Side-chain replacements in a minibinder against a HEPN domain-containing protein

The target is a HEPN domain-containing protein with the sequence: MREEARLLWEQALEDLKTAEVLIEVKRYYASVFFSQQAAEKALKALYIEVKREFPPKTHSLLRLSNELGIKDEEIIDAVLDLNPEYIVTRYPDAANEVPAKIYNERIAVEHLEKAKKVIEFCRQKLGL

The starting minibinder has the sequence: MTLYEEVIEAFKKRLTGKAGKAFIAFLQRKYEDFEGGDDDLIEYFIKVHAEFMSSDEFLEIVLQ

All structures and binding effects described here are computed, not measured, and may be mistaken.

Design 1 carries Phe11Ala in binder helix 1, where the phenylalanine ring rests against target Thr18 and Val21. Compared with the starting sequence, which is the initial running best, it produces much looser predicted binding. No reliable bound arrangement emerges, suggesting that this particular sequence depends on the ring's packing.

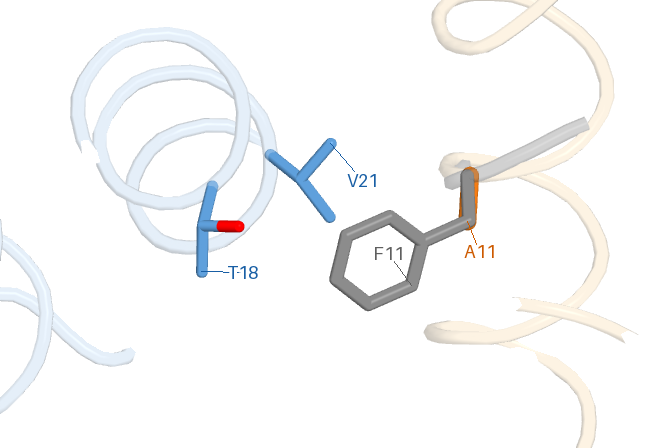
Binder Phe11Ala laid onto the earlier pose, with the old side chain gray, the new one orange, and target Thr18 and Val21 blue. Each close-up shows one of several predicted models, with close polar atoms joined by dashes; the text counts only contacts that most of the models share.

Design 2 carries Arg14Met. This helix 1 arginine lies against target Glu20 and Val21 and forms salt bridges with Glu20 and Glu24. Once the replacement is made, the modelled interaction is severely undermined. The binder's placement becomes uncertain, plausibly because methionine is long but has no charge to pair with the glutamates.

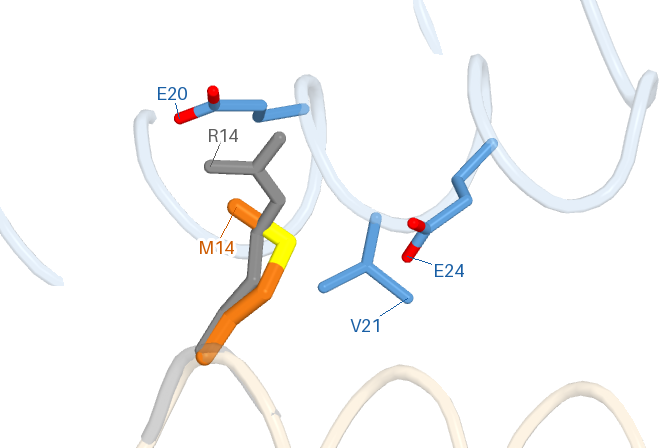
Binder Arg14Met with target Glu20, Val21 and Glu24.

Design 3 makes Leu15Phe in the loop after helix 1, where leucine touches target Lys17. The replacement is likely a major setback. The complex cannot be modelled with confidence, and the rigid ring may fit poorly in a space that accommodates leucine.

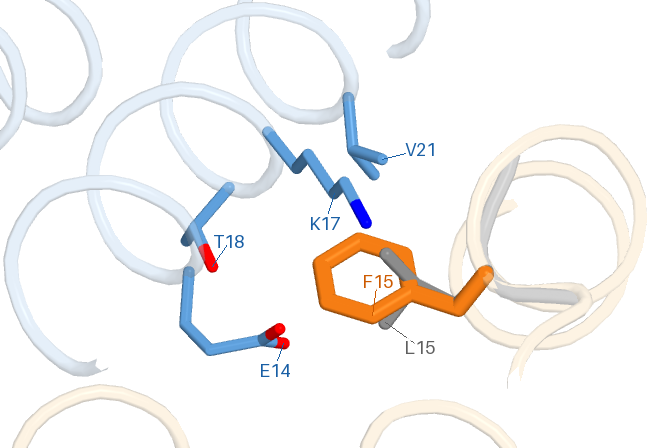
Binder Leu15Phe with target Glu14, Lys17, Thr18 and Val21.

Design 4 uses Arg14Tyr to exchange the arginine that pairs with target Glu20 and Glu24. Relative to the running best, it produces far looser predicted binding. Tyrosine contacts target Val21 and Glu24 and hydrogen-bonds to the latter, but this neutral contact apparently cannot substitute for the salt bridges.

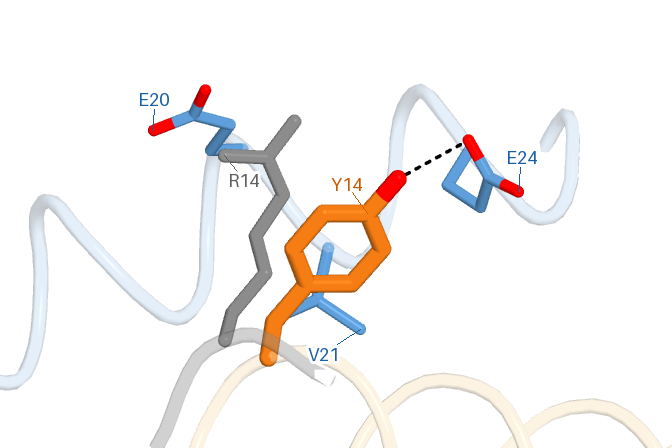
Binder Arg14Tyr with target Glu20, Val21 and Glu24.

Design 5 carries Asp56Glu, at a helix 4 position with no persistent target contact. With this replacement, the predicted interaction is greatly strengthened, and the design becomes the running best. Glu56 also makes no lasting contact, although binder Ile46 now reaches target Phe33. The contacts do not readily explain so large a gain; glutamate's greater preference for helices may contribute.

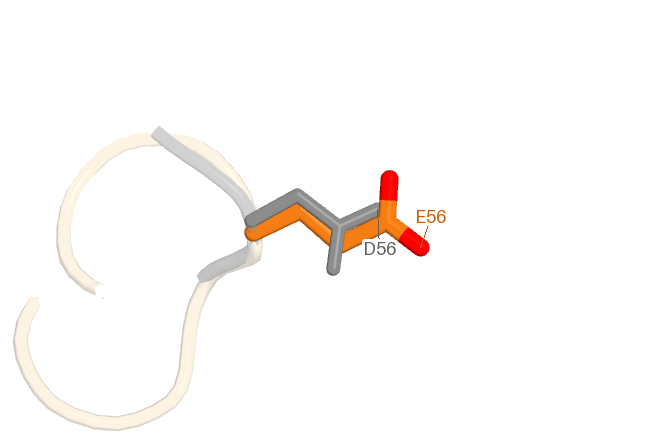
Binder Asp56Glu, with no target residue near enough to be drawn.

Design 6 adds Val62Asn to the Glu56 binder, replacing a helix 4 valine that sits against target Glu10. This is likely a large setback. No dependable pose is found, perhaps because a polar amide is a poor partner for the nonpolar stem of the glutamate.

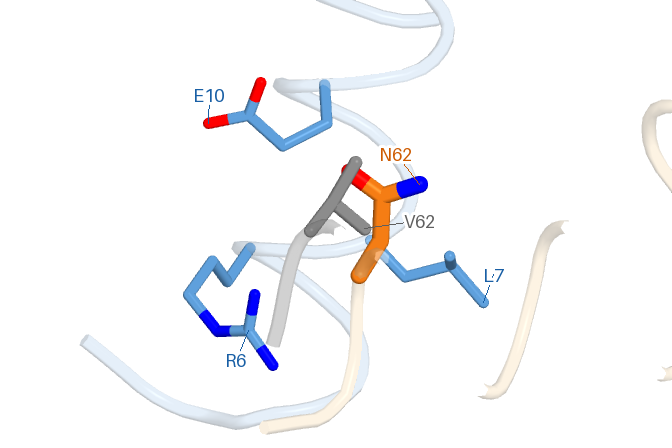
Binder Val62Asn with target Arg6, Leu7 and Glu10.

Design 7 makes Val7Lys in helix 1, where valine meets target Val25. Against the running best, it gives much looser computed binding. The binder has no well-defined placement, which may reflect the cost of putting a long, charged side chain into a compact hydrophobic contact.

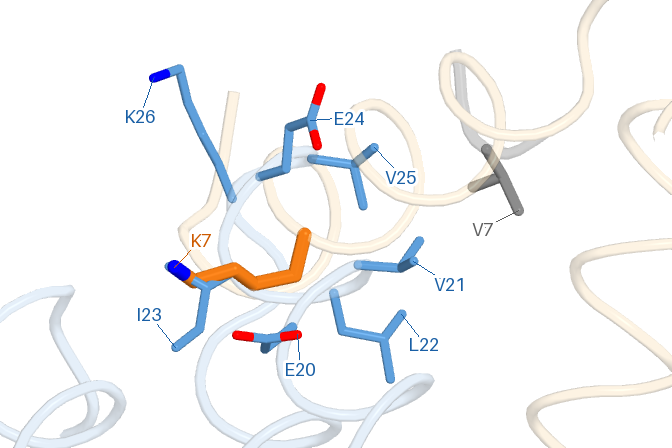
Binder Val7Lys laid onto the earlier pose, with target residues Glu20 through Lys26.

Design 8 carries Ala10His. In the running best, this helix 1 alanine only grazes target Val21, Glu24 and Val25. Once histidine is introduced, the predicted interaction is strongly undermined. The binder adopts another pose, with His10 against target Pro84 and hydrogen-bonded to Glu85. The ring may be hard to accommodate at the original site.

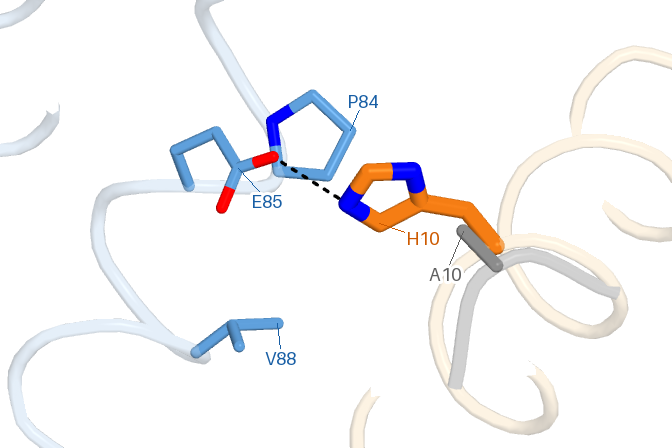
Binder Ala10His near target Pro84, Glu85 and Val88, with the old binder laid onto the new pose.

Design 9 puts Ala10Arg at the same lightly engaged position. The replacement is likely a substantial setback. Arg10 lies along target Val21 and Glu24 without forming a salt bridge, and binder Glu6 gains contact with target Val25. These added contacts do not explain the loss, though a small residue may let the helices approach more comfortably.

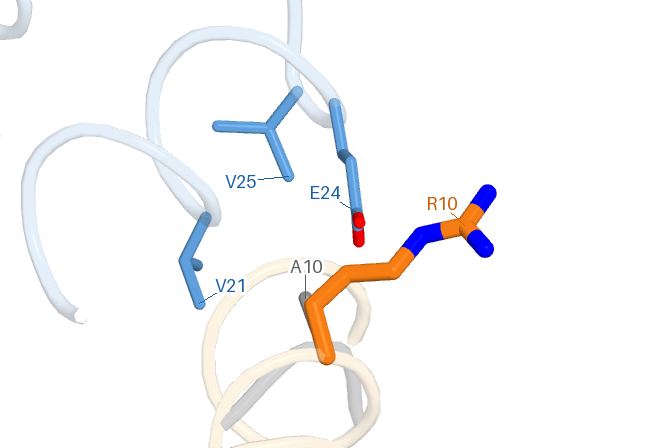
Binder Ala10Arg with target Val21, Glu24 and Val25.

Design 10 carries Arg14Val, replacing the arginine that bridges to target Glu20 and Glu24 and touches Val21. Compared with the running best, it produces far looser predicted binding. Valine contacts target Lys17 and Val21, but the glutamate pairings disappear, as does a salt bridge from binder Asp38 to target Arg27. As with methionine and tyrosine, the missing positive charge is the probable cause.

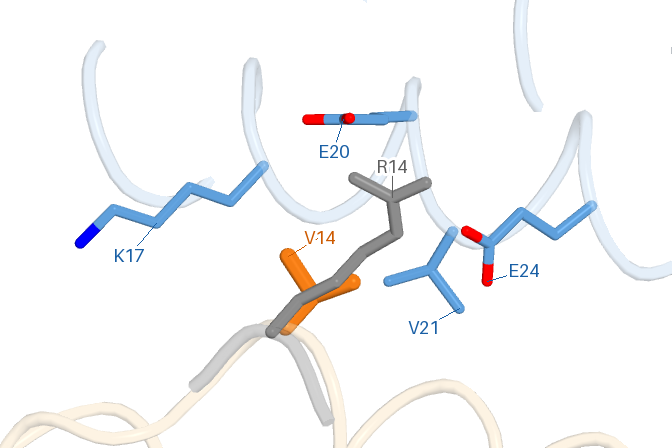
Binder Arg14Val with target Lys17, Glu20, Val21 and Glu24.

Design 11 makes Ile46Ser in helix 3, where isoleucine nestles against target Phe33 and Phe34. After this replacement, the modelled interaction is greatly weakened. No convincing complex results, presumably because a small, polar serine cannot cover the aromatic patch.

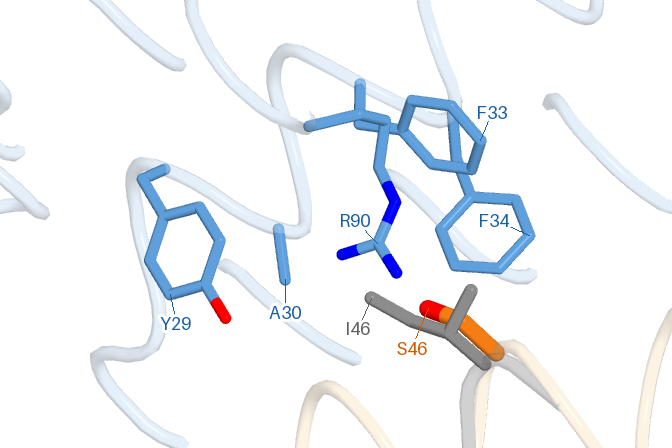
Binder Ile46Ser laid onto the earlier pose, with target Tyr29, Ala30, Phe33, Phe34 and Arg90.

Design 12 carries Val7Tyr at the helix 1 contact with target Val25. This is likely a severe setback, and the binding geometry is left unresolved. Taken with the lysine result, it suggests that the position suits a compact nonpolar side chain better than a larger one, charged or not.

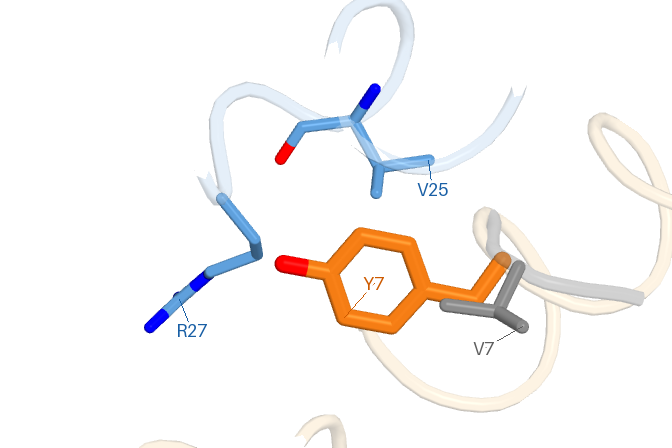
Binder Val7Tyr laid onto the earlier pose, with target Val25 and Arg27.

Design 13 makes Phe11Val, exchanging the helix 1 ring that contacts target Thr18 and Val21. It produces much looser predicted binding than the running best. The binder cannot be placed reliably. Lost packing may matter in this background, as may valine's branched shape, which is less suited to a helix.

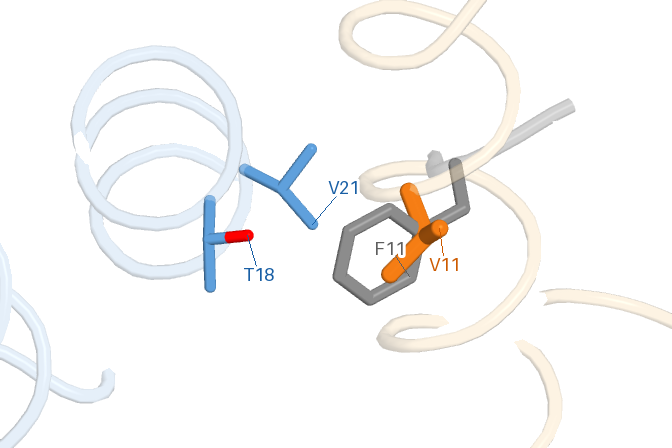
Binder Phe11Val laid onto the earlier pose, with target Thr18 and Val21.

Design 14 carries His49Phe. This helix 3 histidine touches target Asp15, Thr18 and Phe34 and hydrogen-bonds to Thr18. Once it is replaced, the computed interaction is sharply undermined, and no trustworthy pose remains. Phenylalanine retains a ring but lacks histidine's nitrogens, so the site probably needs the polar contact as well as the packing.

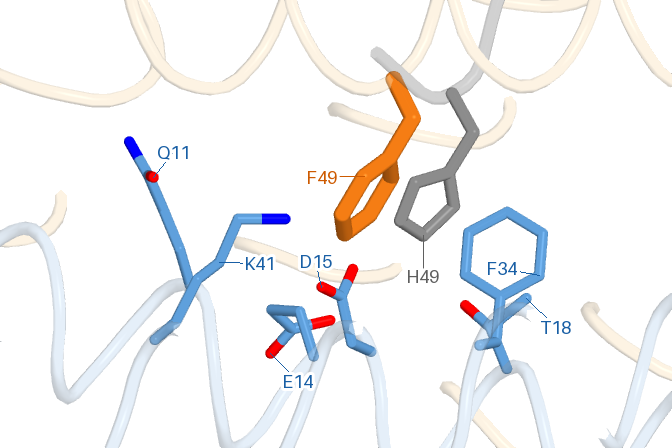
Binder His49Phe with target Gln11, Glu14, Asp15, Thr18, Phe34 and Lys41.

Design 15 applies Ala10Phe to the helix 1 alanine that brushes target Val21, Glu24 and Val25. The replacement is likely a major setback. The pose changes, bringing Phe10 against target Pro84, Glu85 and Val88. Histidine, arginine and phenylalanine differ chemically yet fare alike, which points to bulk as the shared difficulty.

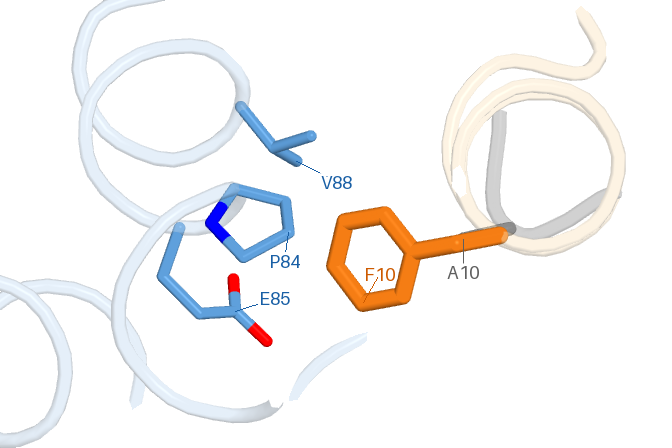
Binder Ala10Phe near target Pro84, Glu85 and Val88, with the old binder laid onto the new pose.

Design 16 makes Leu59Arg in helix 4, where leucine contacts target Leu7. Compared with the running best, it produces tighter predicted binding, and it is carried forward with Asp56Glu. Arg59 forms a salt bridge with target Glu3, while binder Ala10 settles against target Glu24. The gain plausibly comes from a long, positive side chain reaching an acidic residue at the edge of the site.

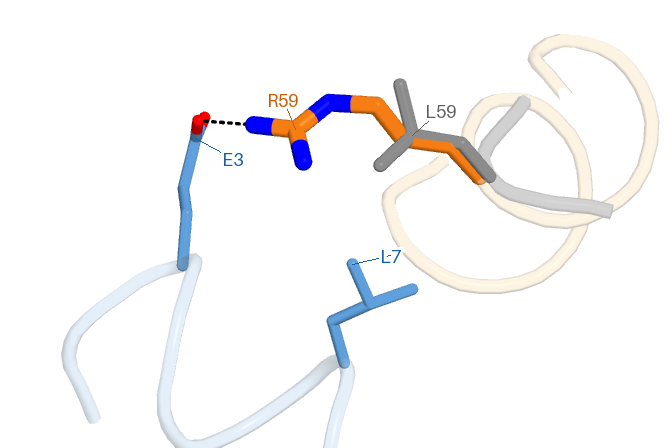
Binder Leu59Arg with target Glu3 and Leu7.

Design 17 carries Phe58Asn, replacing a helix 4 ring that spans target Leu7, Glu10, Gln11 and Glu14. With asparagine in place, the predicted interaction is heavily undermined. No clear bound arrangement is obtained, probably because the short amide cannot cover the same stretch of target helix.

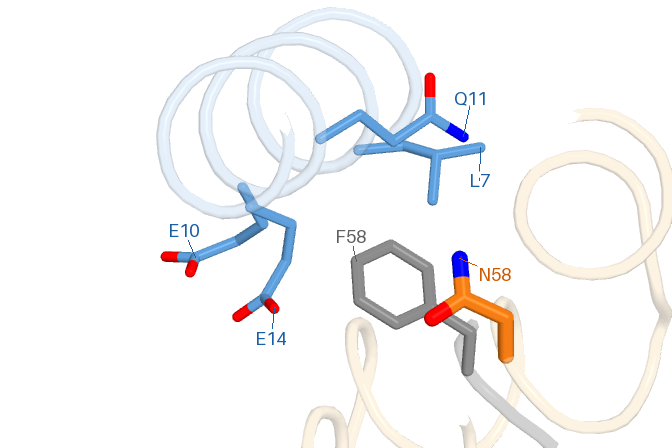
Binder Phe58Asn with target Leu7, Glu10, Gln11 and Glu14.

Design 18 makes Phe11Ala in the binder that now holds Glu56 and Arg59, again removing the ring from target Thr18 and Val21. Here the replacement is likely an improvement, and it joins the running best. Ala11 only skims target Val21. Binder Arg14, Leu15 and Arg59 gain packing against target Glu24, Val21 and Leu7, respectively, while binder Phe58 loses contact with target Glu14. The contrast with design 1 suggests that the helix 4 replacements, singly or together, hold the complex well enough for it to resettle around the smaller residue.

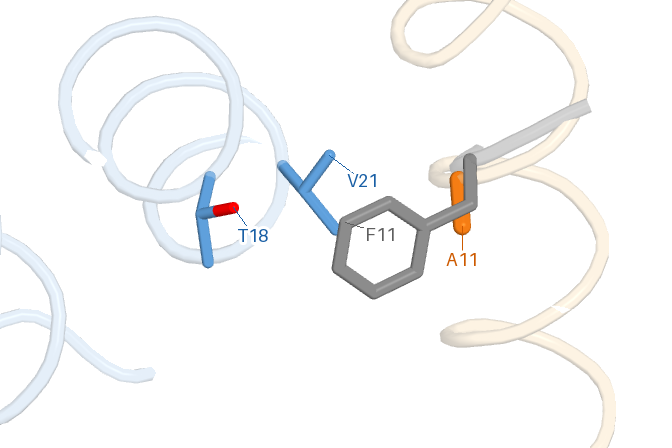
Binder Phe11Ala with target Thr18 and Val21.

Design 18 is the best overall, combining Phe11Ala, Asp56Glu and Leu59Arg. Its interface is modelled with confidence, and its predicted binding is far better than that of the starting minibinder.

Its sequence is: MTLYEEVIEAAKKRLTGKAGKAFIAFLQRKYEDFEGGDDDLIEYFIKVHAEFMSSEEFREIVLQ

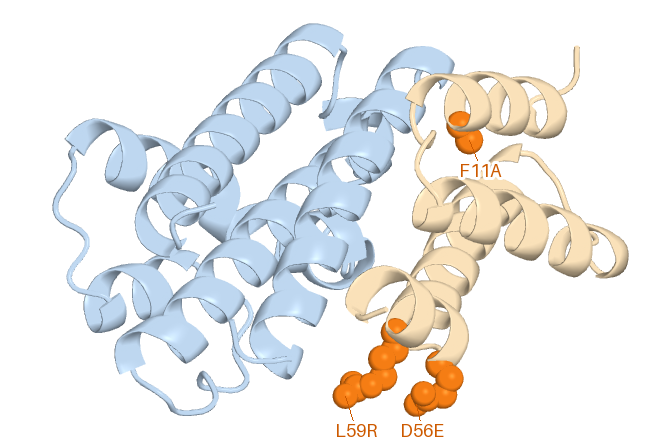
The final complex, with the target pale blue, the binder pale orange and the side chains that differ from the start as orange spheres.

Against this target, the predictions favor hydrophobic packing bordered by complementary charges. Binder position 46 calls for a nonpolar side chain against target Phe33 and Phe34, and position 58 for a broad one, such as phenylalanine, over target Leu7, Glu10 and Gln11. Binder His49 supplies a hydrogen bond to target Thr18. Modest aliphatic residues suit binder positions 7, 15 and 62, which face target Val25, Lys17 and Glu10, respectively. Arginine is favored at position 14, opposite target Glu20 and Glu24, and at position 59, opposite target Glu3.

The final model also has binder Phe45 against target Thr18, Leu22 and Phe34, and binder Met53 against target Gln11 and Glu14. Salt bridges join binder Lys13 to target Glu24, binder Asp38 and Asp39 to target Arg27, and binder Glu43 to target Arg90. None of these binder positions is varied, so their importance is untested.

Away from direct contact, the predictions prefer glutamate to aspartate at binder position 56, and they favor alanine at position 11 only in the background containing Glu56 and Arg59. They argue against a neutral residue at 14, added bulk at 7, 10 or 15, small polar residues at 46, 58 or 62, and a ring that cannot hydrogen-bond at 49.